The target is a DNA-binding response regulator from Chloroflexota, possibly a single domain of it.

Target sequence: MPTNEKIRLLIVDDLARVRQSLSTVLQLSGYFEVVGEASNGLEAIQAAEQLKPEVVLMDLEMPELDGLESTRRIKEQRPEIGVVIITIHDTPSAREQALQVGADAFVGKETATEVLVETIREMRNRTNPERNL

Starting binder, a 65-residue minibinder: MNFEDFKSVEEAREFIREHGGTEAGLMRLAFLFFLAFSSGKMDEEKKRIYDEAFEEAYRLFKEAQ

Backbone model:
């Protein structure tokens, strides 16, 4: 029997319907386990520390603490956690800012589901030598 | 980027029935809702339509998981 090799995700977005929809997409793909959700940047930082997900999917446009600052803090405290920024506003400026705060990947929300899934899997494989890639 | 733009709850229900019978269709439906709710630009009537449609589709999503 295969072991549980699903990638552990934390989903961060301020809208519940967005989190529910994205969780459905990712869980139906068969590669992921959603271990938690957060509705803002401060919750995301706390959840990342408590749940120690392998990957955080971070929306940029949230009230209070935005996704860029949240990403910076998570990477400072737990650099082993992969952070994928996912946003509806995929611009060169947003991509550059994501790189500057230490994000491990950047995906536009309008990107095909398969690309999002592969981006997350490739990022995890780079940091997990047991995968034999 | 509007793959589907429902004009009524009834139209959304027909789309759900047409595509919700397969896992691939359910993934596409979930992704469509993800994009719609992420846009932040739906007017009051469109938000109502999508919210009601999502409640119905979510039962199918949960059953598929």
């Amino acid at each position: 029997m295969p072991t549980n090799e699903k990638i552990r995700l934390l989903i961060v977005d301020d809208l519940a319907r967005v989190r529910q929809s994205l969780s459905t997409v990712l869980q139906l793909s068969g590669y992921f386990e959603v271990v938690g959700e957060a509705s803002n940047g401060l919750e995301a930082i706390q959840a990342a520390e408590q749940l120690k997900p392998e990957v955080v999917l971070m929306d940029l446009e949230m009230p209070e603490l935005d996704g860029l600052e949240s990403t910076r803090r998570i990477k400072e405290q737990r650099p082993e956690i992969g952070v994928v920024i996912i946003t509806i506003h995929d611009t060169p400026s947003a991509r550059e800012q994501a790189l500057q705060v230490g994000a491990d990947a950047f995906v536009g929300k309008e990107t095909a589901t398969e690309v999002l899934v592969e981006t997350i899997r490739e990022m995890r494989n780079r940091t997990n030598p047991e995968r034999n890639l | 980027m509007n793959f589907e733009d429902f004009k009524s709850v009834e139209e959304a229900r027909e789309f759900i029935r047409e595509h919700g019978g397969t896992e691939a269709g359910l993934m596409r439906l979930a992704f469509l809702f993800f994009l719609a709710f992420s846009s932040g630009k739906m007017d009051e009537e469109k938000k109502r339509i999508y919210d009601e449609a999502f409640e119905e589709a979510y039962r199918l999503f949960k059953e598929a998981q």

Every structure and every binding outcome below was computed, and no laboratory measurement of affinity supports any of them.

The first mutant carried two swaps in helix 2, L35F and S38T. Introducing them into the binder lowered its predicted affinity for the target by a wide margin, so the starting design remained the parent. In the parent, L35 packed against the target's E110, while S38 hydrogen-bonded to the target's K109 and rested against it. The model could not place either new side chain reliably. Both swaps added bulk, which may have been hard to fit here, but the pair does not show which one mattered.

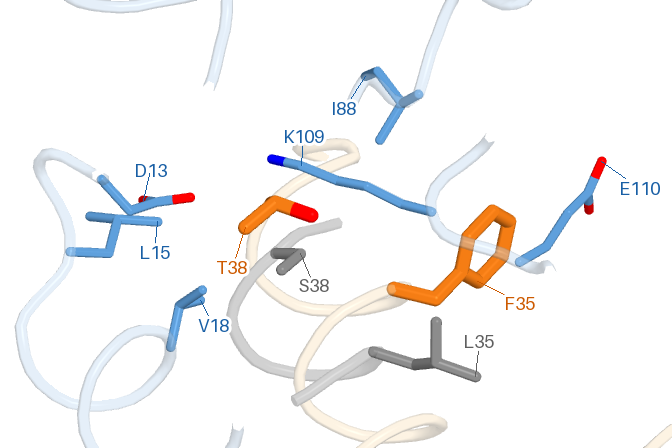
L35F and S38T near the target's K109 and E110, with the old side chains in gray, the new ones in orange and the target's residues in blue. In every panel, a dashed line is a polar contact in that particular model; the text counts only contacts that most of the models share.

The next mutant combined F37I in helix 2 with D51S in helix 3. Carrying both, the binder was predicted to bind much worse than the parent, which was kept. F37 had packed on the target's R17, and D51 had formed a salt bridge with that same arginine. Serine has no charge to offer R17, and isoleucine has no aromatic ring, so both losses plausibly hurt. The new pose was too uncertain to divide the blame.

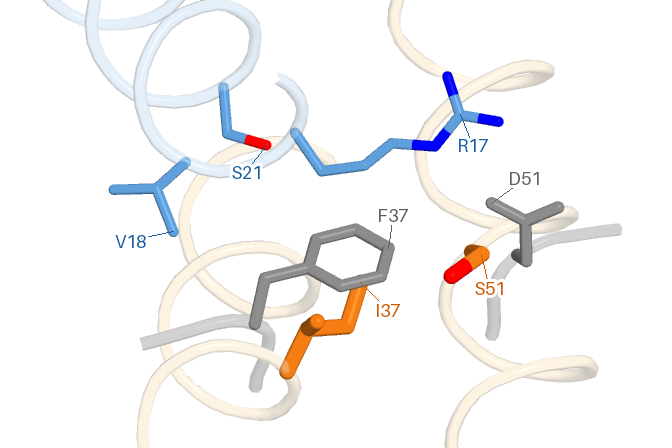
F37I and D51S, laid onto the earlier design's pose, beside the target's R17, V18 and S21.

F37W and F61W were then tried together, one in helix 2 and one in helix 3. With these swaps, the binder appeared in the predictions to bind the target far less tightly, and the parent was unchanged. W37 still packed on the target's R17, but W61 moved from T24 to L28, and the binder's Y58 lost its packing on Q20. Tryptophan is larger than phenylalanine, so crowding may have shifted the neighbors.

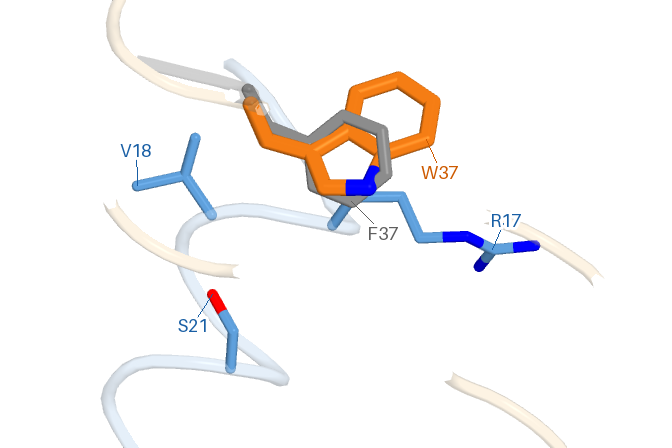
F37W alongside the target's R17, V18 and S21.

R28E reversed a charge in helix 2. Following this swap, the binder–target complex showed essentially unchanged predicted binding, and the parent was retained. Neither R28 nor E28 made a steady contact with the target, which probably explains why even a full charge reversal mattered so little.

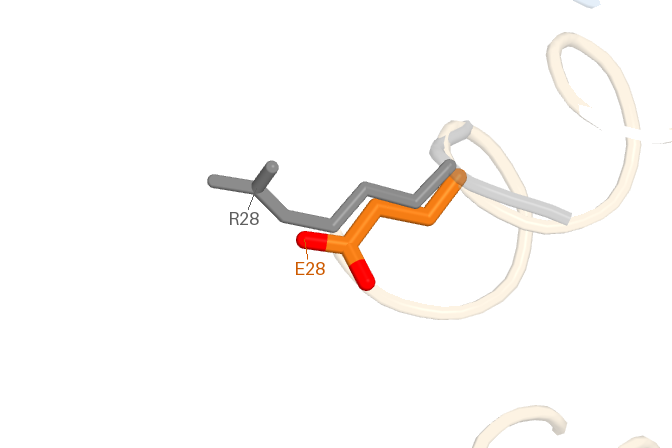
R28E in helix 2, with no target residue close enough to be drawn.

The following mutant paired F31L in helix 2 with D51E in helix 3. The predicted effect of the two on binding was strongly negative, and the parent stayed in place. F31 had packed on the target's V25, and D51 had bridged to R17. Glutamate keeps the negative charge but is longer, while leucine is greasy but lacks the ring. Either change could have been the costly one, and no reliable pose emerged to settle it.

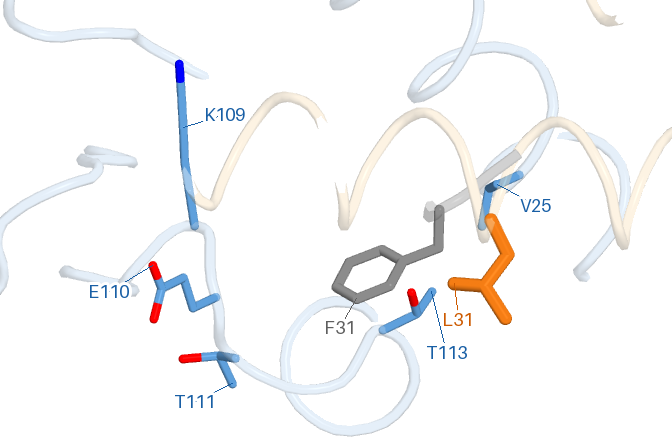
F31L near the target's V25, K109, E110, T111 and T113.

F54W came next, in helix 3. With it, the binder was expected to bind about as tightly as the parent, and the swap was not carried forward. F54 packed on the target's R17, Q20 and S21. W54 kept all three contacts and added a hydrogen bond to Q20, while the hydrogen bond from the binder's S38 to K109 disappeared. These gains and losses may have roughly cancelled.

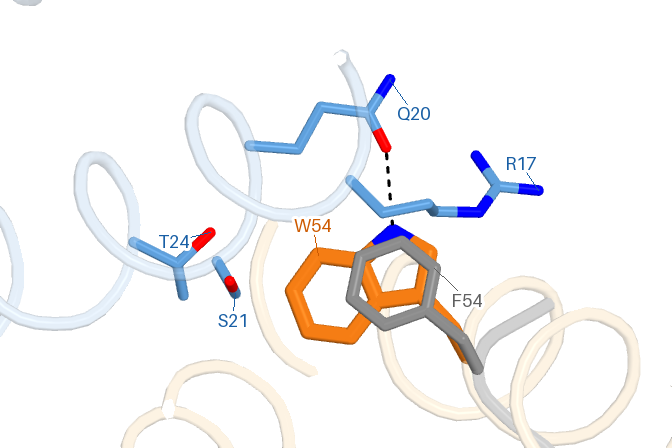
F54W against the target's R17, Q20, S21 and T24.

F61L and Q65H were tested together near the end of the chain, the first in helix 3 and the second in the loop after it. Introducing them lowered the binder's predicted affinity for the target sharply, leaving the parent as before. F61 had packed on the target's T24, and Q65 had lightly brushed T24, Q27 and L28. Leucine is still hydrophobic but has no aromatic ring, which may have weakened the packing. The model gave no dependable placement for either new residue, and the swaps were not separated.

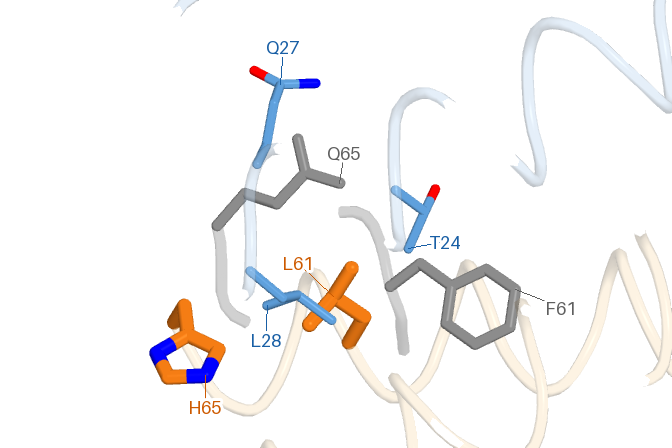
F61L and Q65H around the target's T24, Q27 and L28.

L35Y returned to helix 2, this time as a single swap. Carrying it, the binder was predicted to bind much worse than the parent, which was kept. L35 had packed on the target's E110, but Y35 could not be placed with confidence. Tyrosine is bulkier than leucine and brings a polar hydroxyl, so a compact, greasy side chain probably suits this spot better.

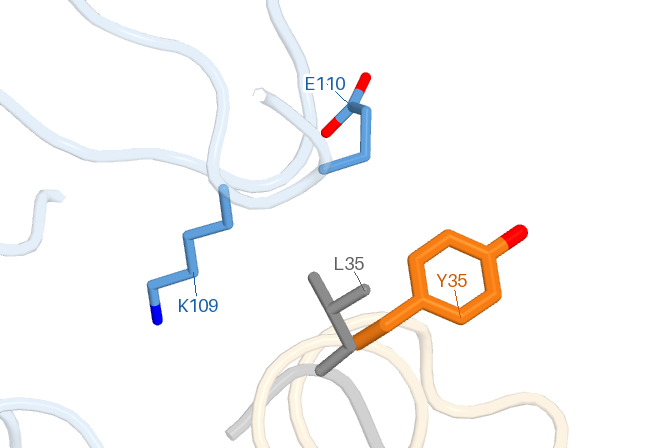
L35Y beside the target's K109 and E110.

F6L changed a residue in a loop near the start of the binder. With this swap, the binder appeared, by prediction, to bind the target more tightly, and F6L was carried into the new parent. The contacts do not explain why. Neither F6 nor L6 steadily touched the target, and two contacts elsewhere were actually lost: the hydrogen bond from S38 to K109 and the packing of Y58 on Q20.

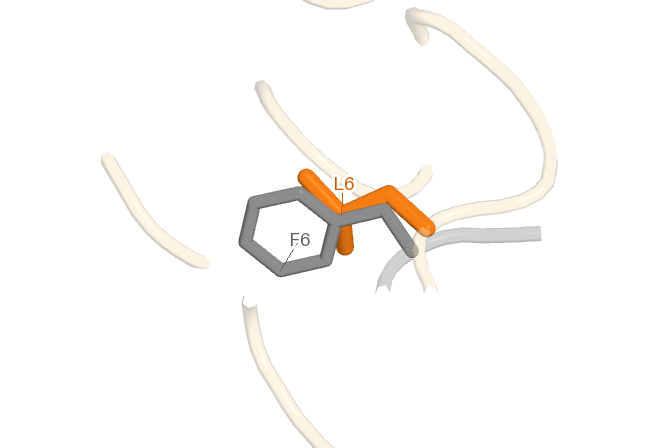
F6L in its loop, with no target residue close enough to be drawn.

F61S was made in this new parent, in helix 3. Following it, the complex showed severely impaired predicted binding, and the parent held. F61 had packed on the target's T24, whereas S61 made no steady contact. F34 lost its packing on S21, though its backbone gained a hydrogen bond there, and Q65 lost its hydrogen bond to Q27. New packing by E23 on L28 and by A30 on V25 did not make up the difference. Serine is small and polar, and probably left a gap where the ring had been.

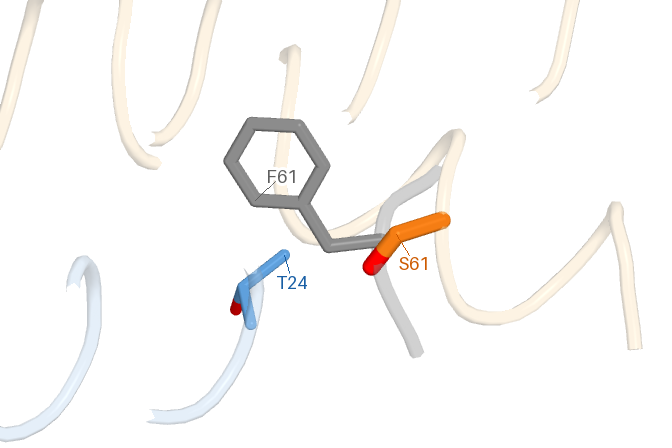
F61S next to the target's T24.

F61D put a negative charge at the same position. Its predicted effect on binding was strongly negative, and the parent did not change. The ring's packing on the target's T24 had no reliable replacement in the model. A charged side chain is poorly suited to a place where a hydrophobic ring had packed, which is the likely reason.

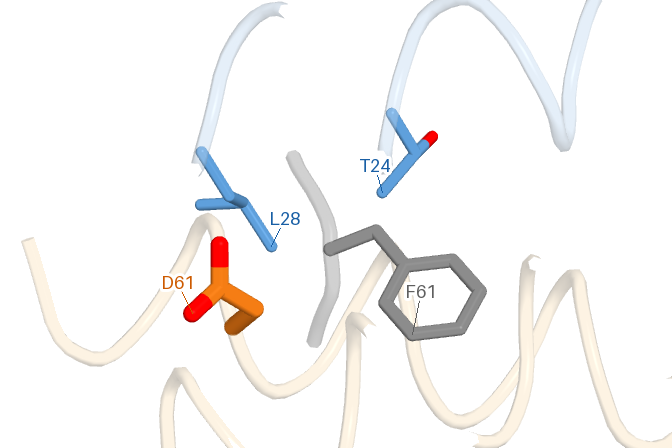
F61D, laid onto the earlier design's pose, near the target's T24 and L28.

M27Q in helix 2 and Y58D in helix 3 were introduced together. With both, the binder was expected to bind more tightly than the parent, and the pair was carried forward. M27 had packed on the target's L28 and S29. Q27 packed on V25 and L28, and its side chain hydrogen-bonded to the backbone of V25. Y58 had only grazed Q20 and T24, and D58 made no steady contact. Around them, E23 now packed on L28 and A30 on V25. The polar contact from Q27 may have helped, but the swaps were never tested apart.

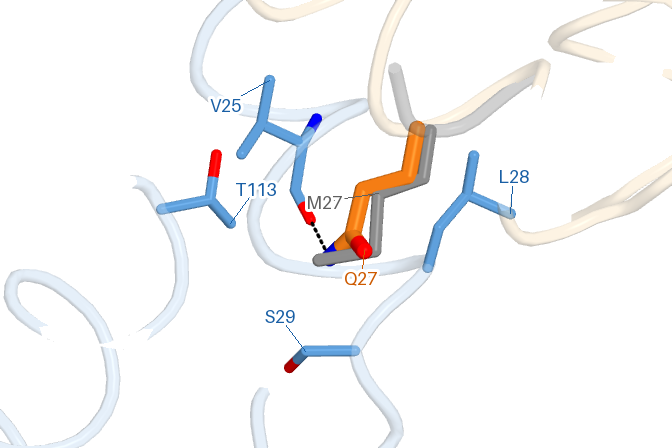
M27Q near the target's V25, L28, S29 and T113.

G20A was a small change in helix 1. Introducing it into the binder kept the predicted affinity for the target about the same, so the parent was not replaced. Neither G20 nor A20 steadily touched the target, and adding one methyl group there apparently had little consequence.

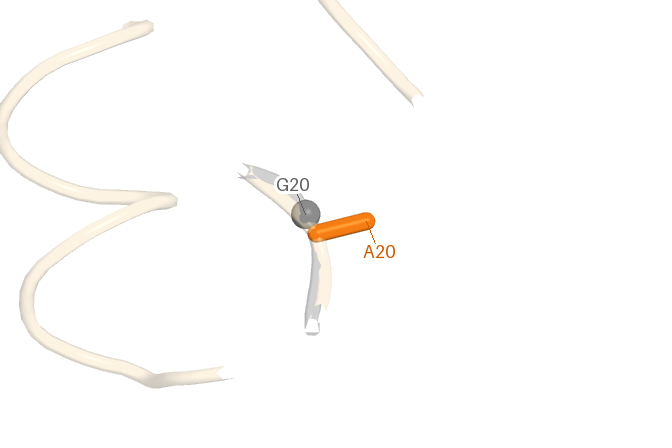
G20A in helix 1, with no target residue close enough to be drawn.

A30L enlarged a side chain in helix 2. Carrying it, the binder was predicted to bind much worse than the parent, which stood. L30 packed on the target's T24 and V25, just as A30 had, and L26 and F61 both gained packing on L28. However, F34 lost its packing on S21, and Q65 lost its hydrogen bond to Q27. The extra bulk may have pushed these neighbors out of position.

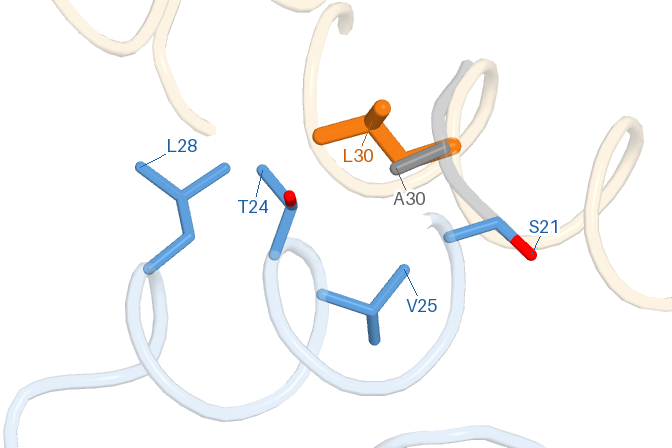
A30L against the target's S21, T24, V25 and L28.

A64L made a similar enlargement in helix 3. With it, the binder appeared in the predictions to bind the target less tightly, and the parent was kept. A64 had barely met the target's L28, while L64 packed on it properly. In exchange, E23 lost its packing on L28 and Q27 its packing on V25. The larger side chain may have won its contact at its neighbors' expense.

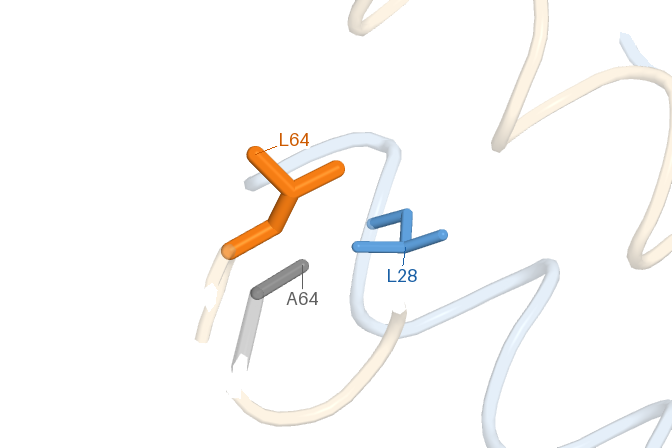
A64L beside the target's L28.

F61W was now tried alone, in the current parent. Following this swap, the complex showed severely impaired predicted binding, and the parent stayed. W61 still packed on the target's T24, but E23 lost its packing on L28 and Q65 its hydrogen bond to Q27. An aromatic ring alone was evidently not enough in the model, and tryptophan's greater size may have disturbed the surroundings.

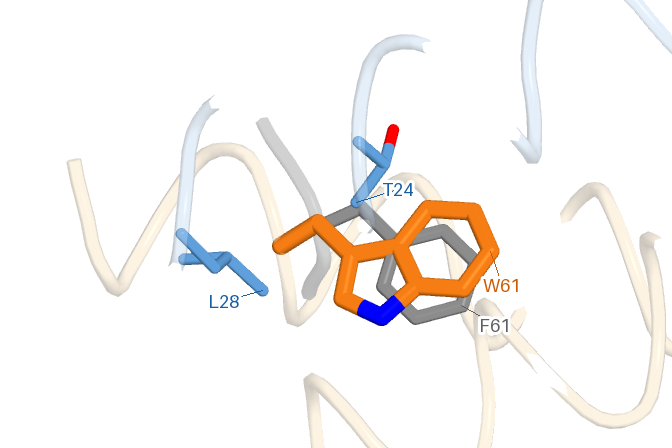
F61W near the target's T24 and L28.

The overall best design was therefore the parent carrying F6L, M27Q and Y58D, predicted to bind far better than the starting binder.

Final binder sequence: MNFEDLKSVEEAREFIREHGGTEAGLQRLAFLFFLAFSSGKMDEEKKRIYDEAFEEADRLFKEAQ

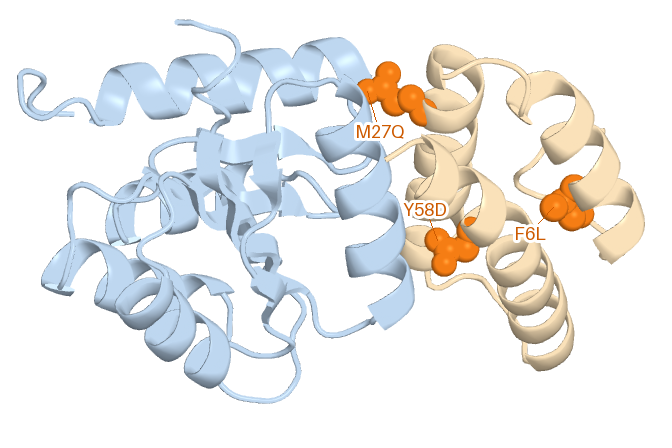
The whole final complex, with the target in pale blue, the binder in pale orange and the side chains that differ from the start shown as orange spheres.

For this target, the predictions favor a binder that lays helices 2 and 3 across a surface mixing greasy and charged residues. F61 is the best-tested position: serine, aspartate and tryptophan each failed there alone, which favors phenylalanine, with its ring and its particular size, against T24. L35 is best left as leucine beside E110, since tyrosine alone was costly. A30 should stay small, and A64 probably should too, because added bulk gained or kept local contacts yet weakened predicted binding.

Facing R17, the final design kept D51 and E55 as salt-bridge partners and F37 as a packing partner. Negative charge makes sense there, but D51 and F37 were changed only within pairs, and E55 never, so their individual worth remains unproven. F54 tolerated tryptophan. A glutamine at position 27, able to both pack and hydrogen-bond near V25 and L28, looks promising, although its benefit was never separated from that of Y58D. F6L helped for reasons the contacts do not reveal. What to avoid, above all, is polar or oversized replacements at F61, and judging a swap only by the contact it makes itself: several kept or gained one while the surrounding interface suffered.